Engineer: The target is bacterial 5-dehydro-4-deoxy-D-glucuronate isomerase: MPPPDPGDTANSNRRTIYKYLVPDVLPTCQLLMGMTRLEEGSLWNTMPCHTHERRMEAYFYFDMADDSLVFHMMGEPQETRHLVVRNRQAVLSPSWSLHSGVGTGSYTFIWAMVGENQTFPDMDHVAMSDLR

The starting minibinder is: SVEIEFDADGNVTRARQTEDDDGEPDEFVLEVLEVDDPDVIVLEFFFNGRQLAELVIDGDKVTVTV

Predicted complex (target, then binder):
């Protein structure tokens, strides 16, 4: 297994990423799934933000304080939407949507993707300056 | 389209997304199962009616069944 991508404090994204269903661990043709656990003090997931062409995605957030929120960004890069997500809530993203998130405190989330081209690095990055 | 169901406490119990793919609609479903132990989370993922995986989270222990 490749070493985990630990993130860094400068980007507020120190985390542990658990890849449960990916081609390197268990070859599948339909579902990618894993878990990302942010370290205390880190707030961001999915930096830089990106899109996954032809994949429907689900995100389930948990291990959050009851009064904590995640602002989940989704939609088209030029017309973004931001959802307020609480502990044990989920977001489903259409295949064309970007995603990124920032919390008011640390959190853990399950990520799942279904569709063709099911590899973890198969993504199109979106520059932060392009977001509207 | 996306449809989301909640329990009385506002927690998601089921989320369903459908998309049209060349005239053959695809359906992705996440179910969050009600279990007796409030510290345990059970997620099941379905694609076009078939369960692809079940994830059981019990503190630091995570079990994946395909």

Analyst: All structures and binding effects here are computed predictions, not laboratory measurements.

Engineer: The first round is Q17N+F28I. Binder Q17 touches target M56, L92 and P94, while F28 nestles among target L31, M56, E57, A58, A112 and V114. Is the variant a weaker or stronger partner?

Analyst: Weaker, by prediction. N17 loses target P94, and I28 keeps only M56 and V114. Isoleucine probably cannot fill the ring's space, though either swap could contribute.

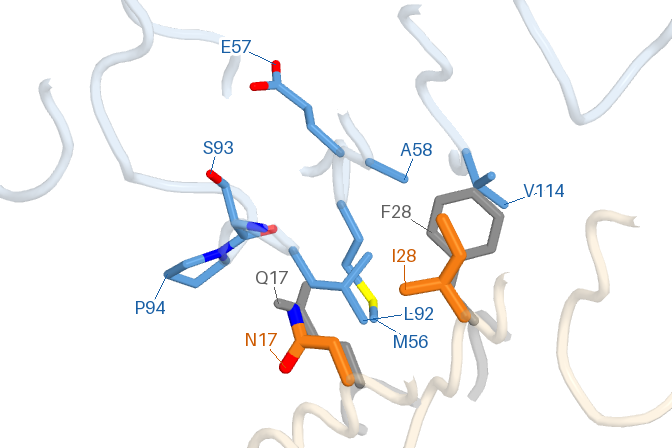
Q17N+F28I near target M56, L92, P94 and V114, with old side chains gray, new ones orange and target residues blue. These views use one predicted model apiece and draw its polar contacts as dashes; the text counts only contacts that most of the models share.

Engineer: Binder F45 lies against target L31, M33 and A112, and L52 against L31. How does F45L+L52A compare with the baseline, still our starting design?

Analyst: It probably underperforms. L45 retains only target M33, and A52 hardly reaches L31. Shrinking both side chains likely leaves this hydrophobic patch poorly covered.

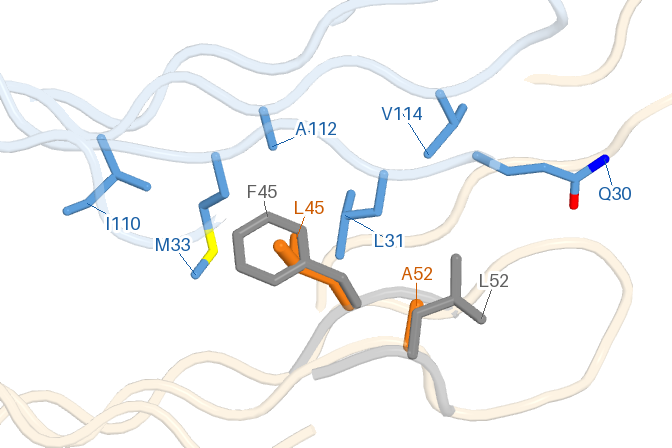
F45L+L52A beside target L31, M33 and A112.

Engineer: Weaker or stronger with A15L+F45L? Binder A15 meets target L92, and F45 again starts on L31, M33 and A112.

Analyst: Weaker, as modelled. L15 adds target M56, S93 and P94, but L45 only grazes the ring's former partners. Both rounds with F45L lose, suggesting the ring matters, though neither isolates it.

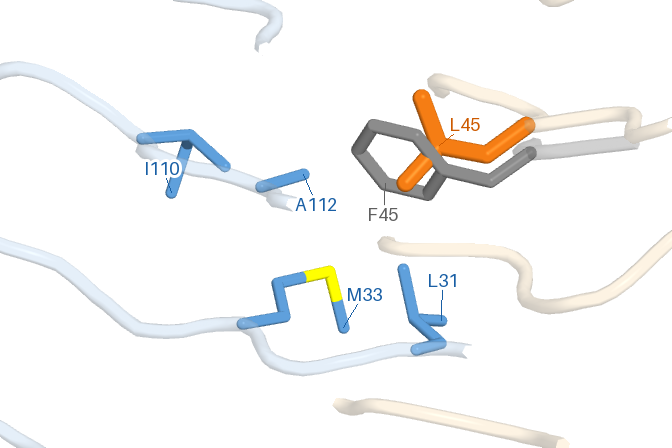
F45L with target L31, M33, I110 and A112.

Engineer: Would E34P+L55V leave binding unaffected? Binder E34 sits in a loop without lasting target contact, and L55 touches target Y20, M33 and I110.

Analyst: No, predicted binding rises, and this becomes the baseline. P34 also has no lasting contact, V55 keeps only target M33, and binder F45 shifts from M33 to I110. Valine suits a strand and proline may stiffen the loop, but the contacts alone do not explain the gain.

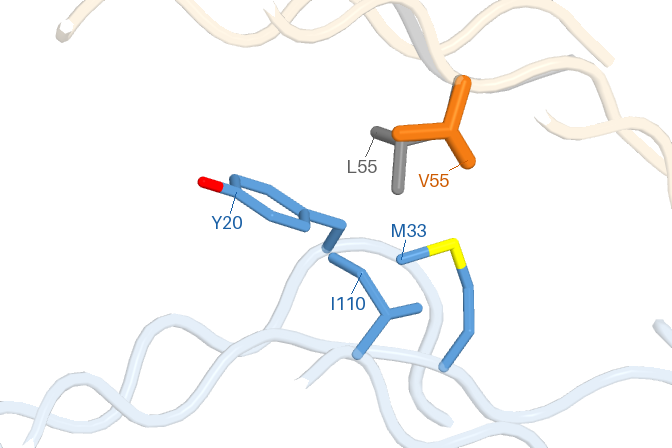
L55V facing target Y20, M33 and I110.

Engineer: Rank F28Y+V66L against the baseline. Binder F28 occupies its pocket around target A58 and A112, and the terminal V66 touches target L21.

Analyst: The baseline is predicted to bind far more strongly. L66 adds target L26 and T28, but Y28 holds only M56 and V114. The mostly nonpolar pocket may have no place for a hydroxyl.

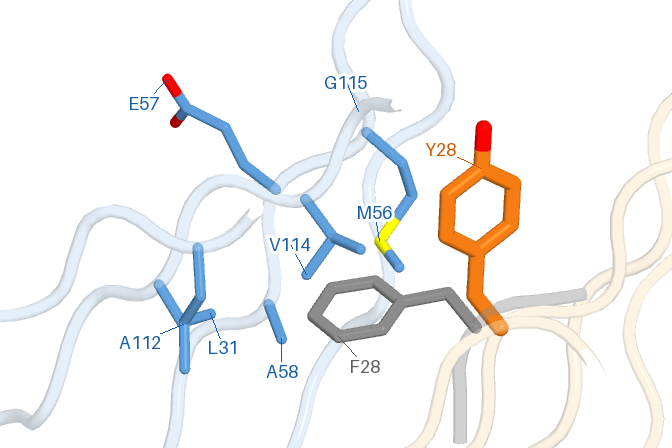
F28Y among target L31, M56, A58, A112 and V114.

Engineer: Binder V40 skims target R88, while F47 contacts Q30, M56 and V114. Does V40I+F47M disrupt association?

Analyst: Yes, predicted association weakens. I40 stays marginal, M47 loses target Q30, and the backbone hydrogen bond between binder V12 and target R88 disappears. Flexible methionine may brace the interface less well than a ring.

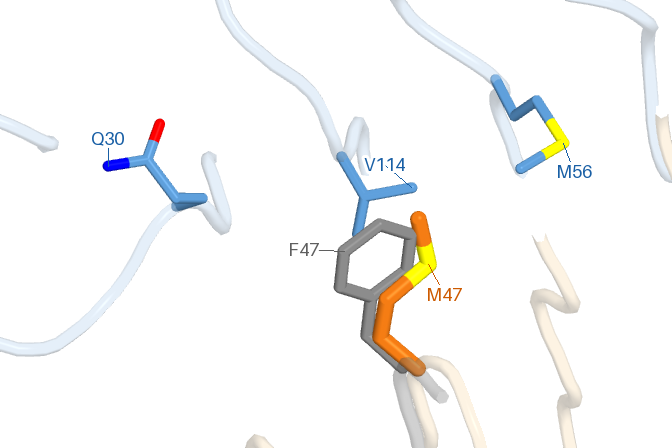
F47M next to target Q30, M56 and V114.

Engineer: Binder L43 rests on target F60 and I110, and L52 on Q30 and L31. Does L43Y+L52Q make a weaker or stronger partner?

Analyst: Far weaker, the prediction suggests. The binder cannot be placed reliably, so there are no new contacts to interpret. Adding polar groups against largely hydrophobic surfaces is a plausible cause.

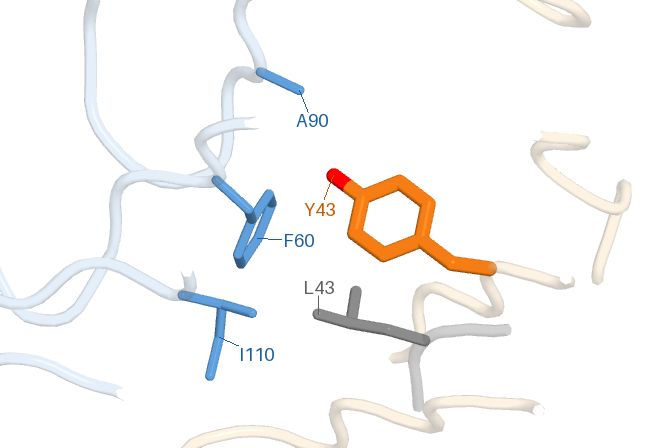
L43Y with target F60, A90 and I110.

Engineer: Evaluate F28V+L30I against the baseline. Binder F28 spans the pocket between target L31 and M56, and L30, on the same strand, touches target F60.

Analyst: It probably underperforms by a wide margin. V28 reaches only target M56 and V114, I30 moves to A58 and L92, and backbone hydrogen bonds to target R88 and Q89 vanish. An underfilled pocket may change how the whole binder sits.

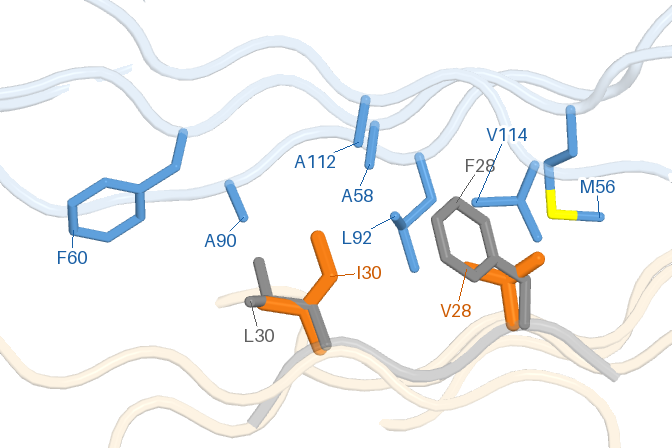
F28V+L30I near target M56, A58, F60, L92 and V114.

Engineer: Binder V2 touches target L92, and Q17 now touches M56 and L92. Weaker or stronger with V2E+Q17M?

Analyst: Stronger, as computed, so both swaps join the baseline. E2 largely withdraws from target L92, while M17 extends across M56, L92, S93 and P94. A long, nonpolar side chain may suit that surface, though the credit cannot be divided between the swaps.

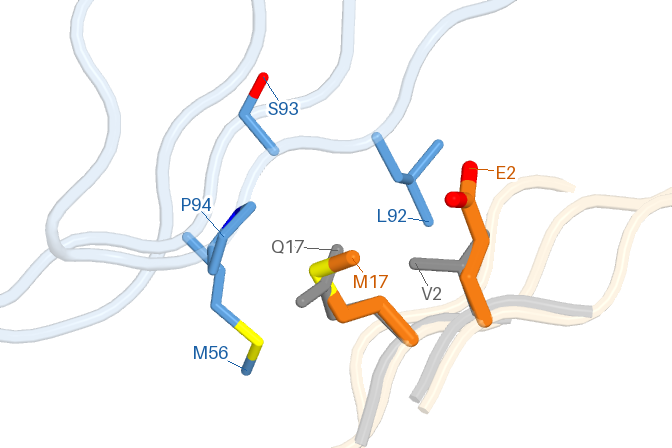
V2E+Q17M beside target M56, L92, S93 and P94.

Engineer: Is it true that M17L+V32W leaves binding unaffected? Binder M17 covers that patch around target L92, and V32 meets target F60.

Analyst: No, predicted binding drops sharply. L17 keeps the same partners. W32 touches target F60 and A90, while binder L30 loses F60 and binder V12 loses A90, so the bulky tryptophan may be crowding its neighbours.

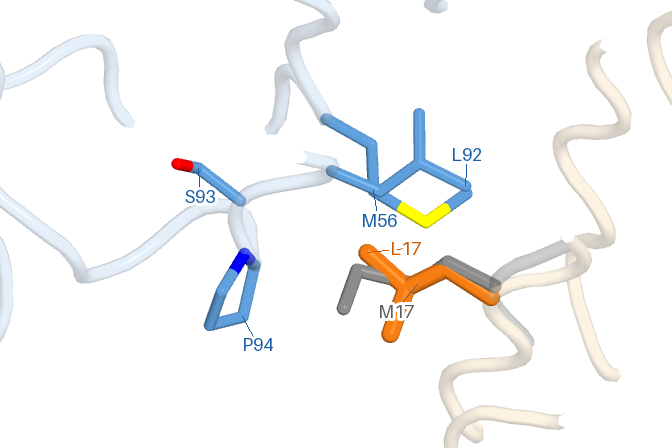
M17L against target M56, L92, S93 and P94.

Engineer: Which binds more strongly, E2N+M17S or the baseline? Binder E2 grazes target L92, and M17 contacts M56, L92, S93 and P94.

Analyst: Neither; they look equivalent in the prediction, and the baseline stays. N2 settles against target L92, which is also S17's only partner. The contacts do not explain this tolerance, but methionine is apparently not essential.

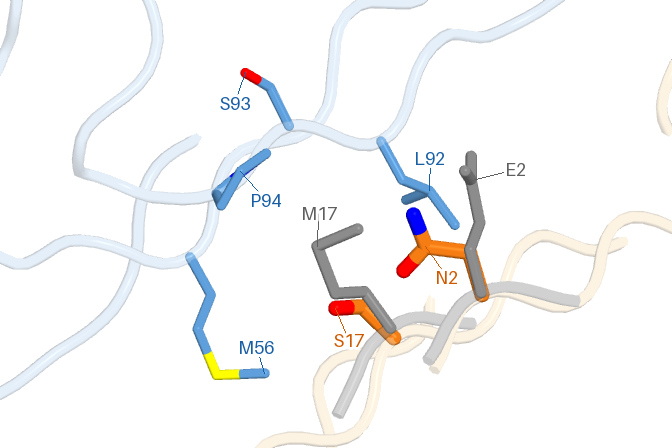
E2N+M17S near target M56, L92, S93 and P94.

Engineer: Binder D39 is a loop residue with no persistent target contact, and I57 lies on target F62 and I110. Does D39Q+I57E disrupt association?

Analyst: Yes, severely, according to the prediction. Q39 stays uninvolved. E57 keeps target F62 and forms a salt bridge with R37, but loses I110 and approaches the negative D63. Repulsion and the cost of burying a charge probably outweigh the bridge.

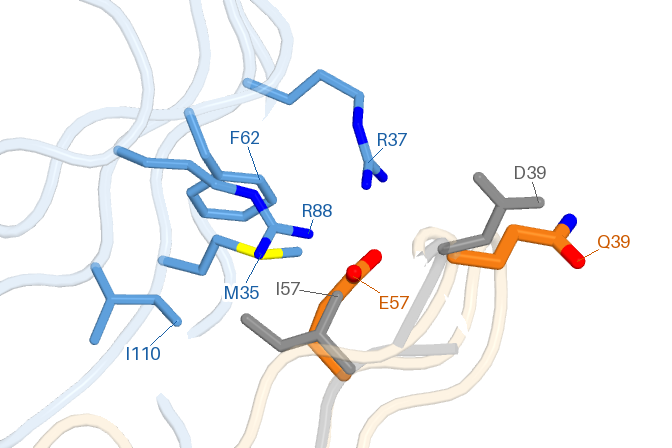
D39Q+I57E with target R37, F62, R88 and I110.

Engineer: Binder G10 makes a backbone hydrogen bond to target Q89, and I41 touches F60, F62 and R88. Is G10Q+I41V a weaker or stronger partner?

Analyst: Neither, as modelled, so the swaps are not kept. Q10 preserves the bond, which needs no particular side chain. V41 retains just target F60, which may be enough for a small hydrophobic residue here.

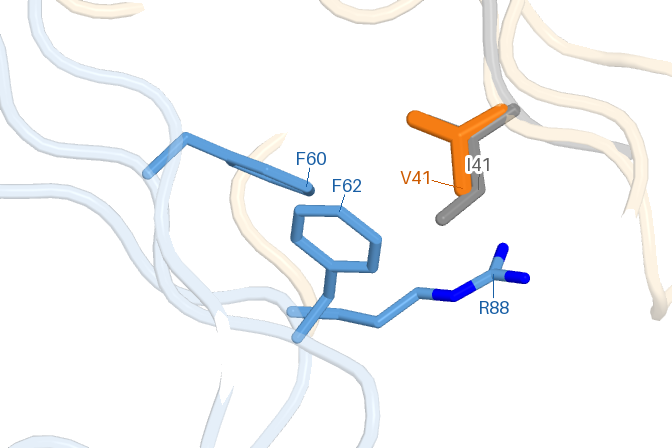
I41V facing target F60, F62 and R88.

Engineer: How does I41Y+V55W compare with the baseline? Binder I41 starts on target F60, F62 and R88, and V55 on M33.

Analyst: It probably falls far short. Y41 keeps the same partners, and W55 spreads over target Y20, M33, G34, M35 and I110. However, binder F28 loses target L31 and binder V64 loses M33. The larger rings may prop the surfaces apart.

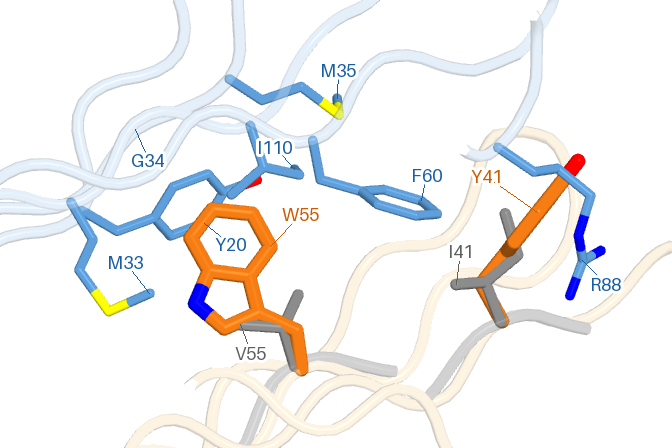
I41Y+V55W among target Y20, M33, M35, F60, R88 and I110.

Engineer: Weaker or stronger with E2N+A53G? Binder E2 only brushes target L92, as A53 does L21 and L31.

Analyst: Neither, by prediction, and the baseline stands. N2 remains at the fringe of target L92, and G53 at that of L31. Both positions seem to contribute little.

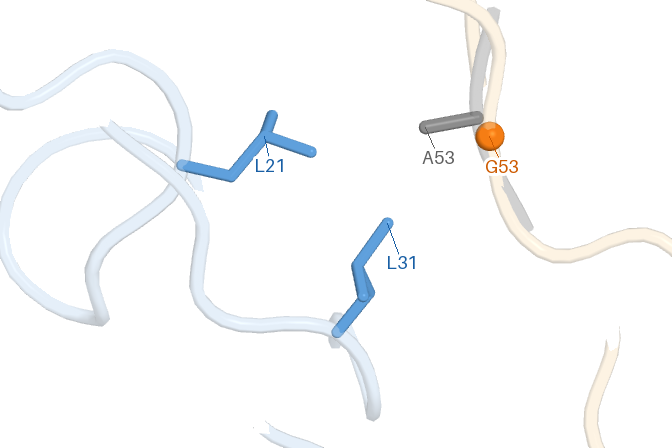
A53G beside target L21 and L31.

Engineer: Binder R16 has only glancing contact with target L92, while M17 lies across M56, L92, S93 and P94. Would R16I+M17V leave binding unchanged?

Analyst: No, binding is expected to drop. Both new residues keep the old partners, but binder G10 and V12 lose their backbone hydrogen bonds to target Q89 and R88. Adjacent beta-branched residues might shift the strand and the loop before it.

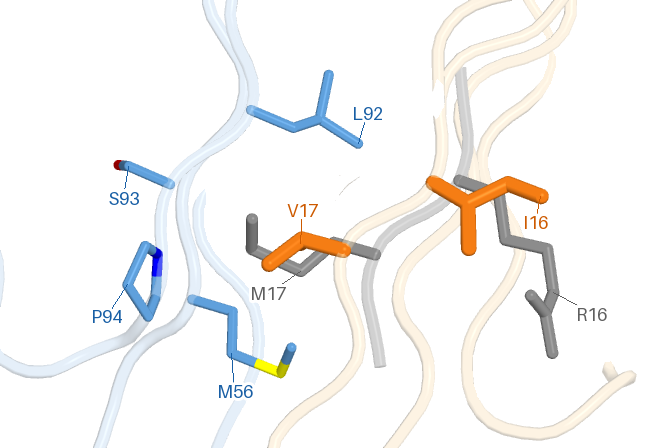
R16I+M17V near target M56, L92, S93 and P94.

Engineer: Rank E19A+I57F against the baseline. Binder E19 touches target M56 and P94 and hydrogen-bonds to the side chain and backbone of S95. Binder I57 meets target F62 and I110.

Analyst: The baseline has the stronger predicted binding. A19 keeps only target M56, while F57 adds M35. Losing glutamate's hydrogen bonds is a likely cost, although the larger ring could also contribute.

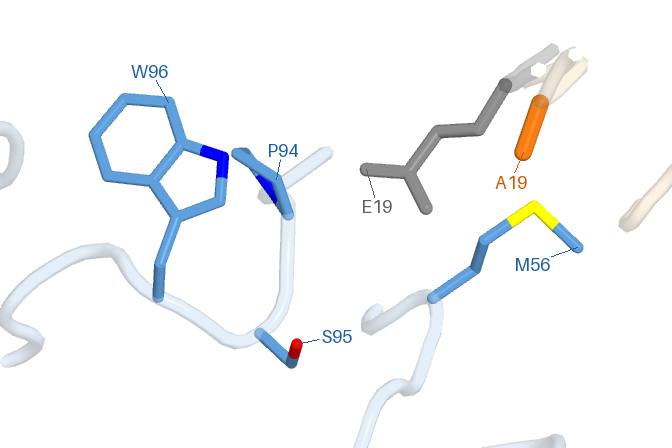
E19A with target M56, P94, S95 and W96.

Engineer: Does F28L+L43F disrupt association? Binder F28 fills the pocket lined by target L31, A58 and A112, and L43 contacts F60 and I110.

Analyst: Yes, predicted association is much weaker. F43 keeps the same partners, but L28 touches only target M56 and V114. Every replacement for F28 shows that retreat, suggesting phenylalanine fits best, though each comes with a second swap.

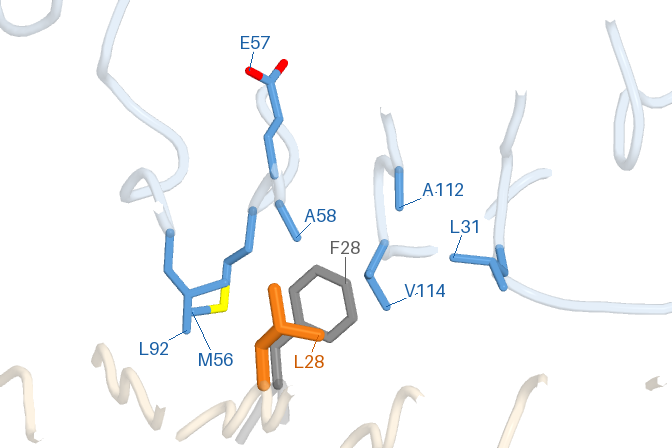
F28L among target L31, M56, A58, A112 and V114.

Engineer: Which design is best overall?

Analyst: The one carrying V2E+Q17M+E34P+L55V, which is predicted to be far better than the start and has a confidently modelled interface: SEEIEFDADGNVTRARMTEDDDGEPDEFVLEVLPVDDPDVIVLEFFFNGRQLAEVVIDGDKVTVTV

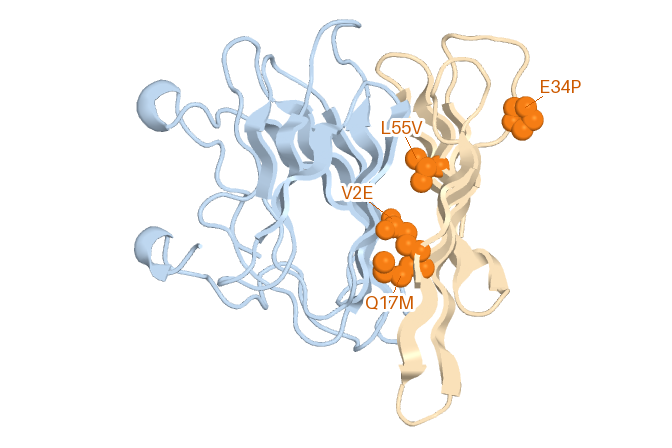
The final complex, with the target pale blue, the binder pale orange and side chains that differ from the start as orange spheres.

Engineer: What does this target want from a binder?

Analyst: The predictions favor closely fitted hydrophobic side chains laid across the target's strands, though paired swaps make each preference an inference. On the binder, that means phenylalanine at 28 for the pocket around target A58 and A112, with rings at 45 and 47 near target L31 and V114. Moderately sized aliphatic residues suit binder 32, 41, 43 and 57, over target F60, F62 and I110. Leucine suits binder 52, and valine suits 55.

Around that core, they favor binder E19 bonding to target S95, and intact backbone bonds from binder 10 and 12 to target Q89 and R88. Methionine works at binder 17, though serine alongside N2 does about as well. They argue against replacing F28, shrinking the other rings, putting charged or polar groups into the hydrophobic core, and forcing tryptophan into binder 32 or 55, even when it reaches more of the target.